Engineer: The target is tellurite resistance protein TerB from Cytophagales, possibly one domain of it.

Target sequence: MLDFQKKKQLGILVKIAMVDDEFADEERATIAKISSRYGATPQELEEIINSPTINESLAPMTMVEKMNFMMDCMLVILADNMVTSSEEYFARQIAGKLGFRQEVIAFLIENKEVERDQMRELMIPYLIPGH

Starting nanobody: EVQLQESGGGLVQAGGSLRLSCAASGSISSDNVMGWYRQAPGKQREVVAVIFPDGSTYYVDSVKGRFTISRDNAKNTVYLQMNSLKPEDTAVYYCNVIFPGPNPRAEWGKGTLVTVSS

Modelled complex:
């Protein structure tokens, strides 16, 4: 079962996947995997997909939560190894709100093959101190 | 080619203090980000503190106000001053350095054990 913060995060991931009015099978499969890790039921995921939420506010997040969420955003964007300009722009806006330098998006795209635990460490220089 | 060596770990009672040091051999520039991480038994390694090239710092919430990261560029050394230690701070502590650029990488120390008894 999703807590409220994880529900907001999952809603944002769905918004990223749907930003170009396309919800490809690869993006859908990626979101399903992420939602399972968040503890969502299939019904909860379908409710989020079918409800065009306008709730974009993010609760305060720890440094690790920010990095994990940013990486999940990039998993969705890179689900088919192609990045649209709309997805990249939306990801940069999320990065700014989370307190990352905008360059983190290009970094994550360029280094998409890096294992998740290692990537979390390598993205630290892109954090803006005090945010 | 860069090697990191932590020191200063040990057994300490709750409320006590320890100072960890991490000396780097090889070329470290002021442009490198350095940090301290910890791994408790059965848990994932977590960031504790980071010091950036401009001297600004970042701390995990559970250690804010108790731990202080600092660096001495002349000695290629990063420090972690740990005050008001709690049993939940018990972990192996690792330092690292992150090299930026087109081939980004992190170099890690071997770790030093900190045990905080209640």
């Amino acid at each position: 079962m999703l807590d409220f913060q994880k529900k907001k995060q999952l809603g944002i991931l769905v918004k990223i996947a749907m930003v170009d009015d396309e919800f490809a099978d690869e993006e859908r499969a990626t979101i399903a995997k992420i939602s399972s890790r968040y503890g969502a039921t299939p019904q909860e995921l379908e409710e989020i997909i079918n409800s065009p939420t306008i709730n974009e506010s993010l609760a305060p997040m720890t440094m690790v939560e920010k990095m994990n969420f940013m990486m999940d955003c990039m998993l969705v964007i890179l689900a088919d190894n192609m990045v649209t300009s709309s997805e990249e722009y939306f990801a940069r806006q999320i990065a700014g709100k989370l307190g990352f330098r905008q360059e983190v998006i290009a970094f994550l795209i360029e280094n998409k093959e890096v294992e998740r635990d290692q990537m979390r460490e390598l993205m630290i220089p892109y954090l803006i101190p005090g945010h | 080619e860069v090697q990191l060596q932590e020191s200063g770990g040990g057994l300490v009672q709750a409320g006590g203090s320890l100072r960890l040091s991490c000396a780097a051999s090889g070329s470290i520039s002021s442009d490198n980000v350095m940090g301290w991480y910890r791994q408790a038994p059965g848990k994932q390694r977590e960031v504790v503190a980071v010091i950036f090239p401009d001297g600004s710092t970042y701390y995990v919430d559970s250690v804010k106000g108790r731990f202080t990261i600092s660096r001495d560029n002349a000695k290629n050394t990063v420090y972690l001053q740990m005050n008001s230690l709690k049993p939940e701070d018990t972990a192996v502590y690792y330092c690292n350095v992150i090299f930026p650029g087109p081939n980004p990488r992190a170099e890690w120390g071997k770790g030093t054990l900190v045990t905080v008894s209640s």

Analyst: All structures and binding effects discussed here are computed predictions, not laboratory measurements.

Engineer: Numbering each chain sequentially, what do F52->G and S56->G do in the nanobody's CDR2?

Analyst: The mutant is predicted to bind far more weakly. Binder F52 covers target I124, P125 and P129, and S56 meets P129. With glycines there is no reliable pose, plausibly because that packing disappears.

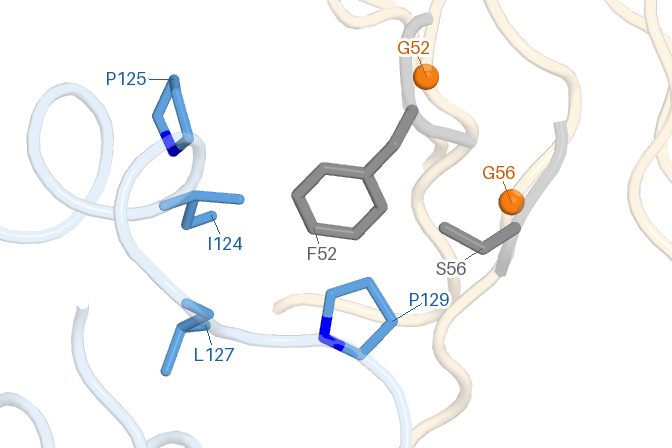
F52->G and S56->G, overlaid on the earlier pose, near target I124, P125 and P129, with old side chains gray, new ones orange and target residues blue. Here and below, any dashes link polar atoms that lie close in one sampled model; the discussion ignores those that don't recur across predictions.

Engineer: What about S56->T with I98->V in CDR3?

Analyst: It comes out far behind in the prediction. Binder I98 rests on target I124 and P125, and valine is a carbon shorter. With the pose uncertain, neither substitution can be singled out.

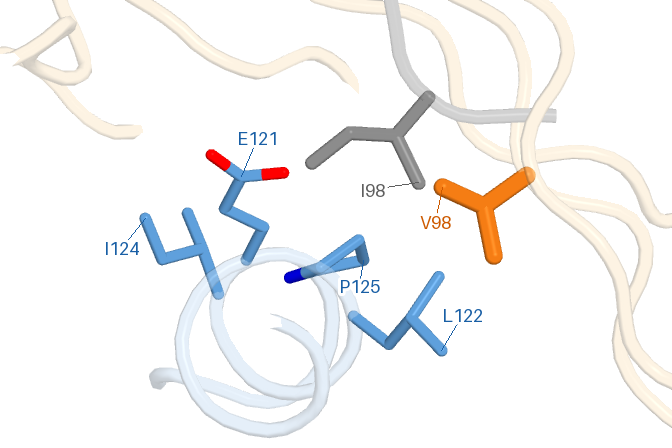
I98->V near target I124 and P125.

Engineer: And F52->W, T57->S and N103->R?

Analyst: The modelled interaction gets much stronger, making this the working design. W52 keeps target I124 and P129, adds L127, and hydrogen-bonds to the P125 and L127 backbone, although binder Y37 leaves I124. Tryptophan's larger ring and NH donor probably help, since position 57 only grazes the target and 103 has no lasting contact, but the three are not separated.

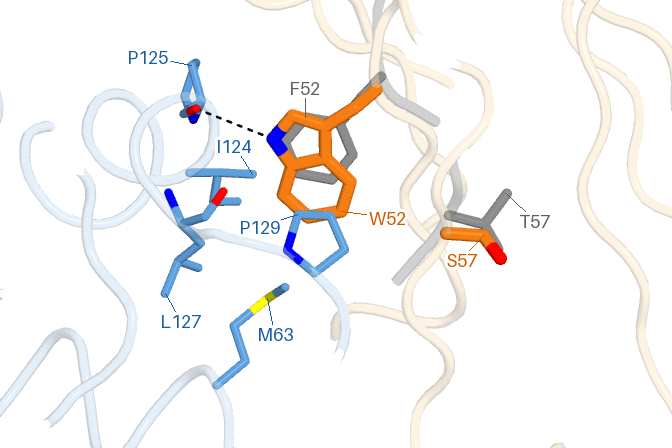
F52->W and T57->S near target I124, P125, L127 and P129.

Engineer: Next, Y58->M in CDR2 and P100->V in CDR3?

Analyst: The pair is expected to enhance affinity and joins the working design. Y58 meets only target M63, while flexible methionine also reaches L127 and P129, perhaps fitting that nonpolar patch better. V100 sits on target P125 as proline does, and binder W52 gains packing there.

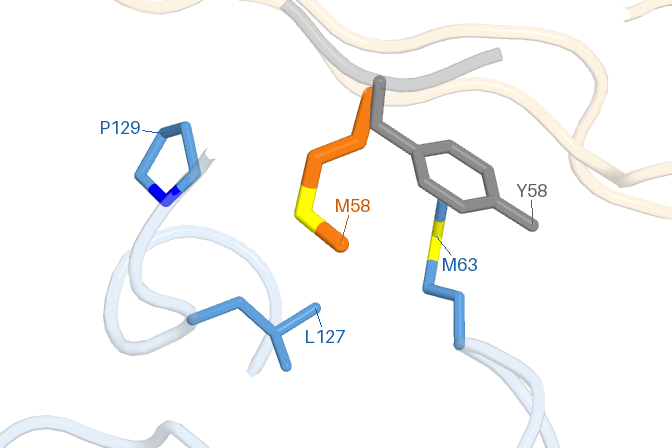
Y58->M near target M63, L127 and P129.

Engineer: How do Y59->N and I98->W fare?

Analyst: The mutant is inferior by the score. I98 now touches target L122, I124 and P125; tryptophan trades I124 for E121. Despite new contacts elsewhere, binder W52 loses I124 and its P125 hydrogen bond, suggesting that the bulk disturbs the fit. Position 59 hardly meets the target.

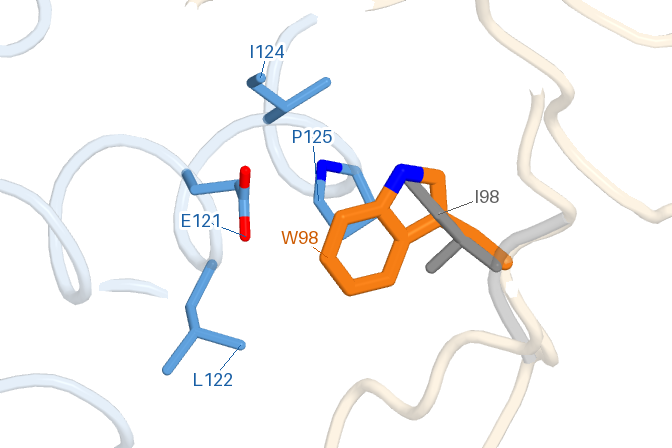
I98->W near target E121, L122, I124 and P125, with the old binder overlaid on the new pose.

Engineer: Suppose CDR2 takes V50->Y and W52->F.

Analyst: Predicted binding is much weaker than the working design's. Tyrosine, like valine, touches only target I124. Phenylalanine gives up target L127 and, lacking a donor, the P125 hydrogen bond, a likely contributor.

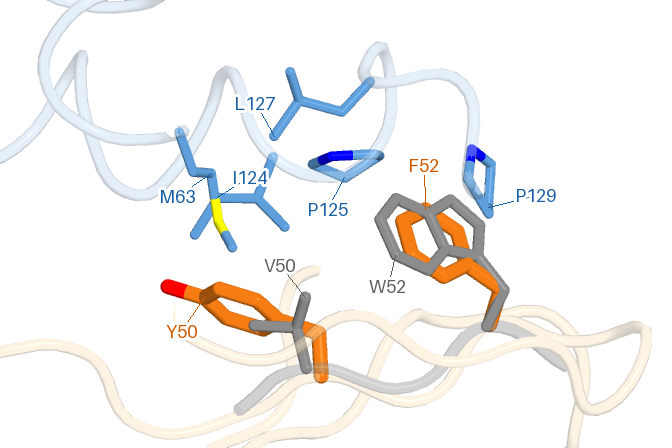
V50->Y and W52->F near target I124, P125 and L127.

Engineer: What of I98->V, P104->D and R105->V, all in CDR3?

Analyst: They are expected to reduce affinity. The shorter V98 misses target I124. P104 lies against target F107, N111 and L122; aspartate keeps only F107 of these and hydrogen-bonds to Y126, apparently not enough compensation. Position 105 stays marginal.

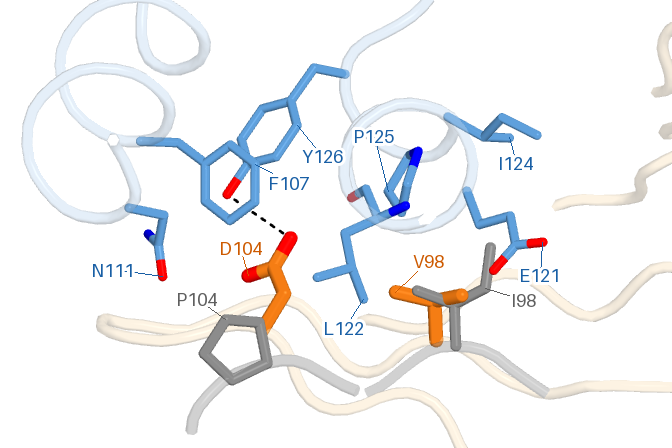
I98->V and P104->D near target F107, N111, L122, I124 and Y126.

Engineer: And W52->Y, S56->Y and P104->H?

Analyst: This mutant falls far behind in the prediction. Y52 hydrogen-bonds to the target backbone at I124 and L127, Y56 at G130, and H104 bonds to N111. Yet position 52 stops packing against I124 and L127, and binder I98 loses I124. The new polar contacts seem a poor replacement for that packing.

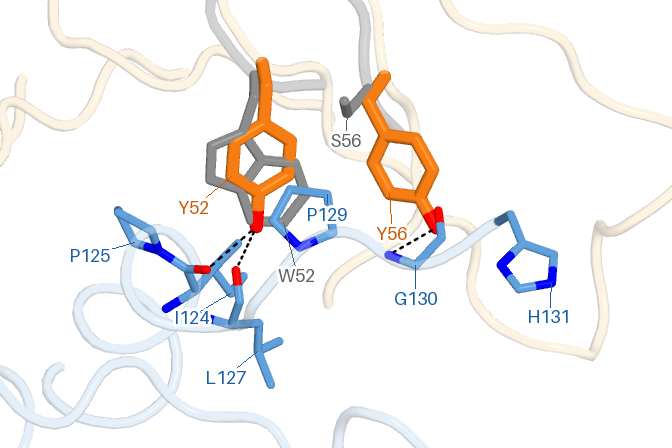
W52->Y and S56->Y near target I124, L127, P129 and G130.

Engineer: What happens with I98->Y and P104->L?

Analyst: The modelled interaction gets much weaker. Y98 retains only target P125, while L104 exchanges N111 for P125 and Y126. The pose shifts and binder W52's hydrogen bond moves from P125 to L127, so the larger side chains may not fit the original arrangement.

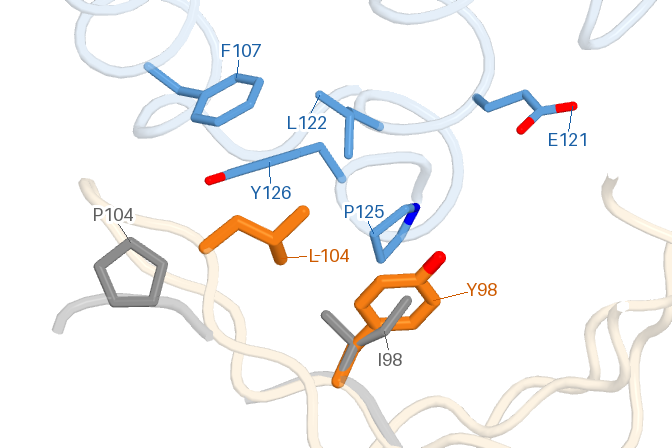
I98->Y and P104->L near target F107, L122, P125 and Y126, with the old binder overlaid on the new pose.

Engineer: How about Y59->Q, V100->N and A106->T?

Analyst: The score is essentially unchanged, and the working design stands. Q59 loses a faint touch on target M63, N100 keeps P125, and T106 gains a hydrogen bond to E121. These positions may be tolerant, or their effects may cancel.

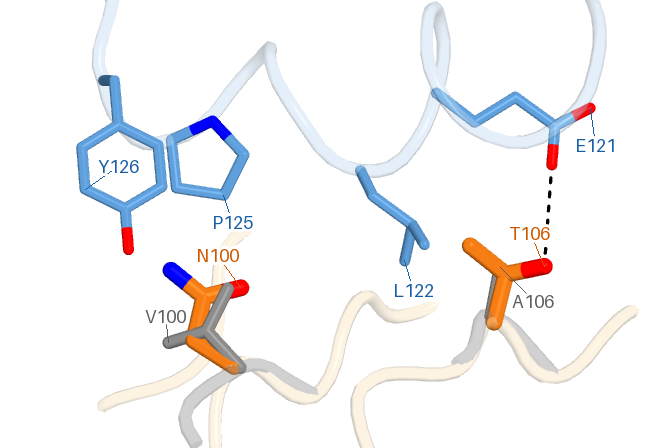
V100->N and A106->T near target E121 and P125.

Engineer: Then I98->F with P104->N?

Analyst: The mutant is predicted to bind more weakly. F98 keeps isoleucine's partners and adds target E121; N104 swaps packing on N111 and L122 for Y126 and an L122 backbone hydrogen bond. As in the W98 mutant, binder V33 loses P125 and W52 loses I124, hinting that a ring here displaces other contacts.

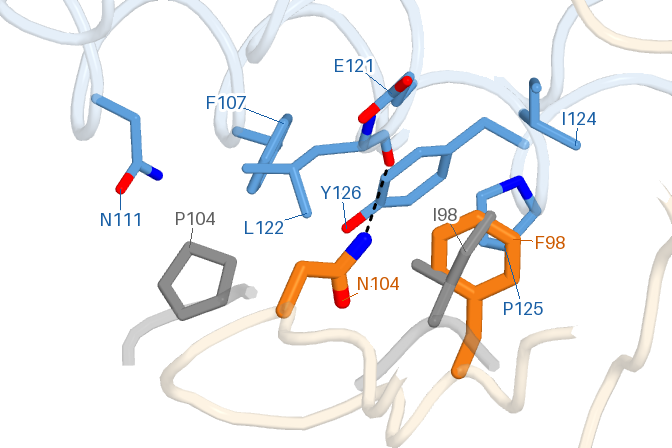
I98->F and P104->N near target E121, L122, I124, P125 and Y126.

Engineer: What do V50->I, M58->F and A106->I give?

Analyst: A design inferior by the score. I50 adds target M63, and I106 settles against Q118, E121 and L122. However, F58 reaches only M63, as tyrosine does, and binder W52 loses its hold on P125. Those losses probably outweigh the gains.

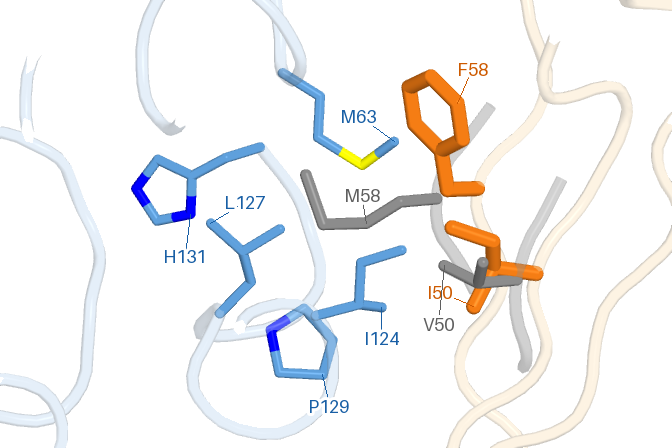
V50->I and M58->F near target M63, I124, L127 and P129.

Engineer: And V33->D in CDR1, with S57->D and I98->L?

Analyst: Expected affinity drops sharply. D33 still meets target P125 but sets a charge against its nonpolar ring, which may be costly, while D57 stays peripheral. L98 loses target L122, as does binder P104.

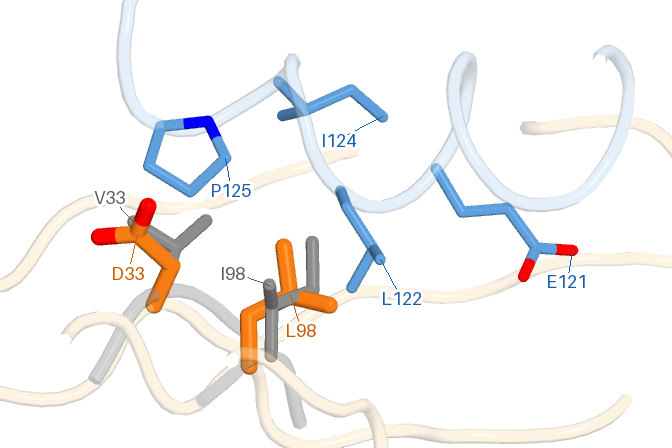
V33->D and I98->L near target L122, I124 and P125.

Engineer: What about V50->A, S56->V and Y59->V?

Analyst: They come out behind in the prediction. Alanine scarcely reaches target I124, V56 keeps P129, and V59 drifts off M63. Binder I98 also loses L122 and I124, and P104 loses L122, so shrinking position 50 may loosen packing beyond CDR2.

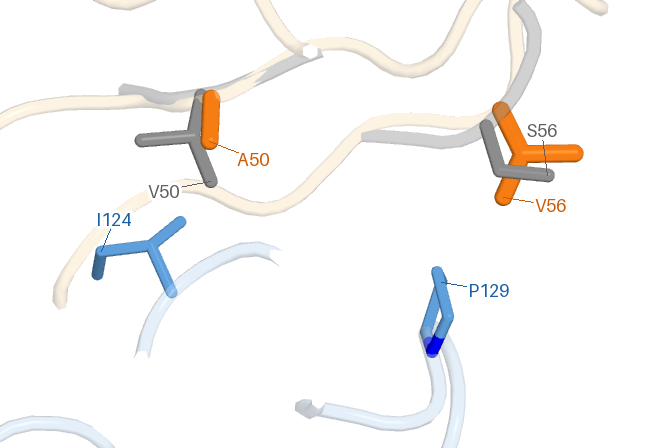
V50->A and S56->V near target I124 and P129.

Engineer: How do W52->F, M58->Y and P104->A compare?

Analyst: The mutant is far inferior by the score. F52 holds only target P129, Y58 only M63, and A104 only F107, while binder I98 loses L122 and I124. Thinner packing across both loops is the likely reason.

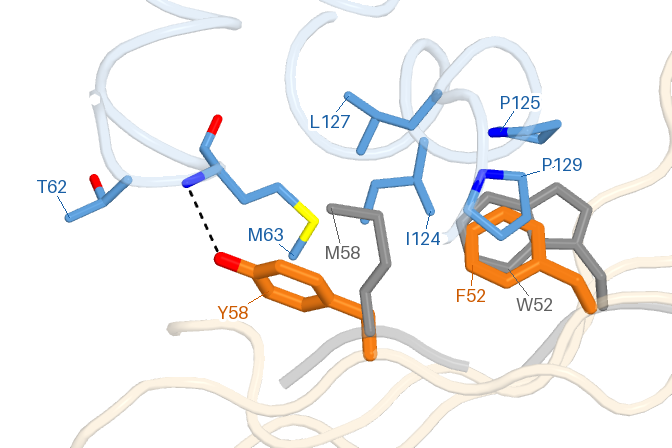
W52->F and M58->Y near target M63, P125, L127 and P129.

Engineer: And V33->P with I98->L?

Analyst: Binding is predicted to be much weaker. P33 still touches target P125, and L98 again misses L122. That small change hardly explains so large a drop; proline might also strain CDR1.

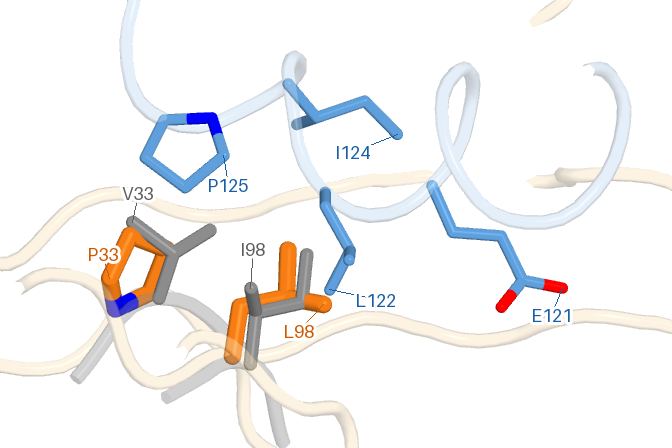
V33->P and I98->L near target L122, I124 and P125.

Engineer: Which design is best overall?

Analyst: The one carrying F52->W, T57->S, Y58->M, P100->V and N103->R. It is predicted to bind far more tightly than the start, with a confidently modelled interface.

Final nanobody: EVQLQESGGGLVQAGGSLRLSCAASGSISSDNVMGWYRQAPGKQREVVAVIWPDGSSMYVDSVKGRFTISRDNAKNTVYLQMNSLKPEDTAVYYCNVIFVGPRPRAEWGKGTLVTVSS

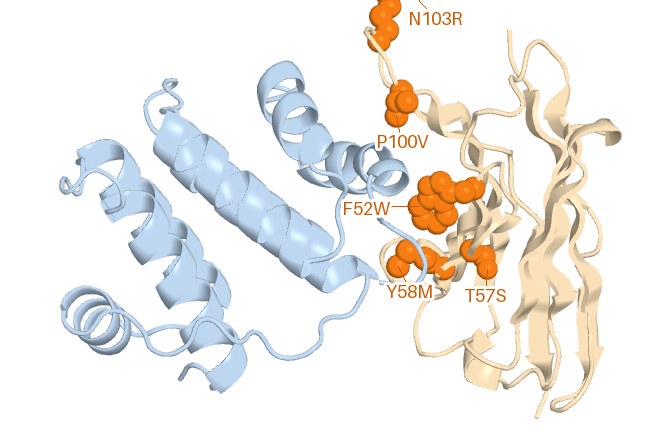
The final complex, with the target pale blue, the binder pale orange and side chains differing from the start as orange spheres.

Engineer: What does this target want from a binder?

Analyst: The predictions favor close nonpolar packing along target L122, I124, P125, L127 and P129. On the binder, that means tryptophan at 52, which also hydrogen-bonds to the P125 backbone, flexible methionine at 58, and isoleucine at 98. Valines at 33 and 50, serine at 56 and proline at 104 complete the fit. Framework V47 covers target M63, while R45 forms a salt bridge with target E121 and W108 packs against it; these three are never varied.

The predictions disfavor smaller rings at 52, aromatics at 58, and every replacement tried at 33, 50, 56, 98 and 104, as well as new hydrogen bonds gained at the expense of packing. Because substitutions always come in groups, each single-position preference remains an inference.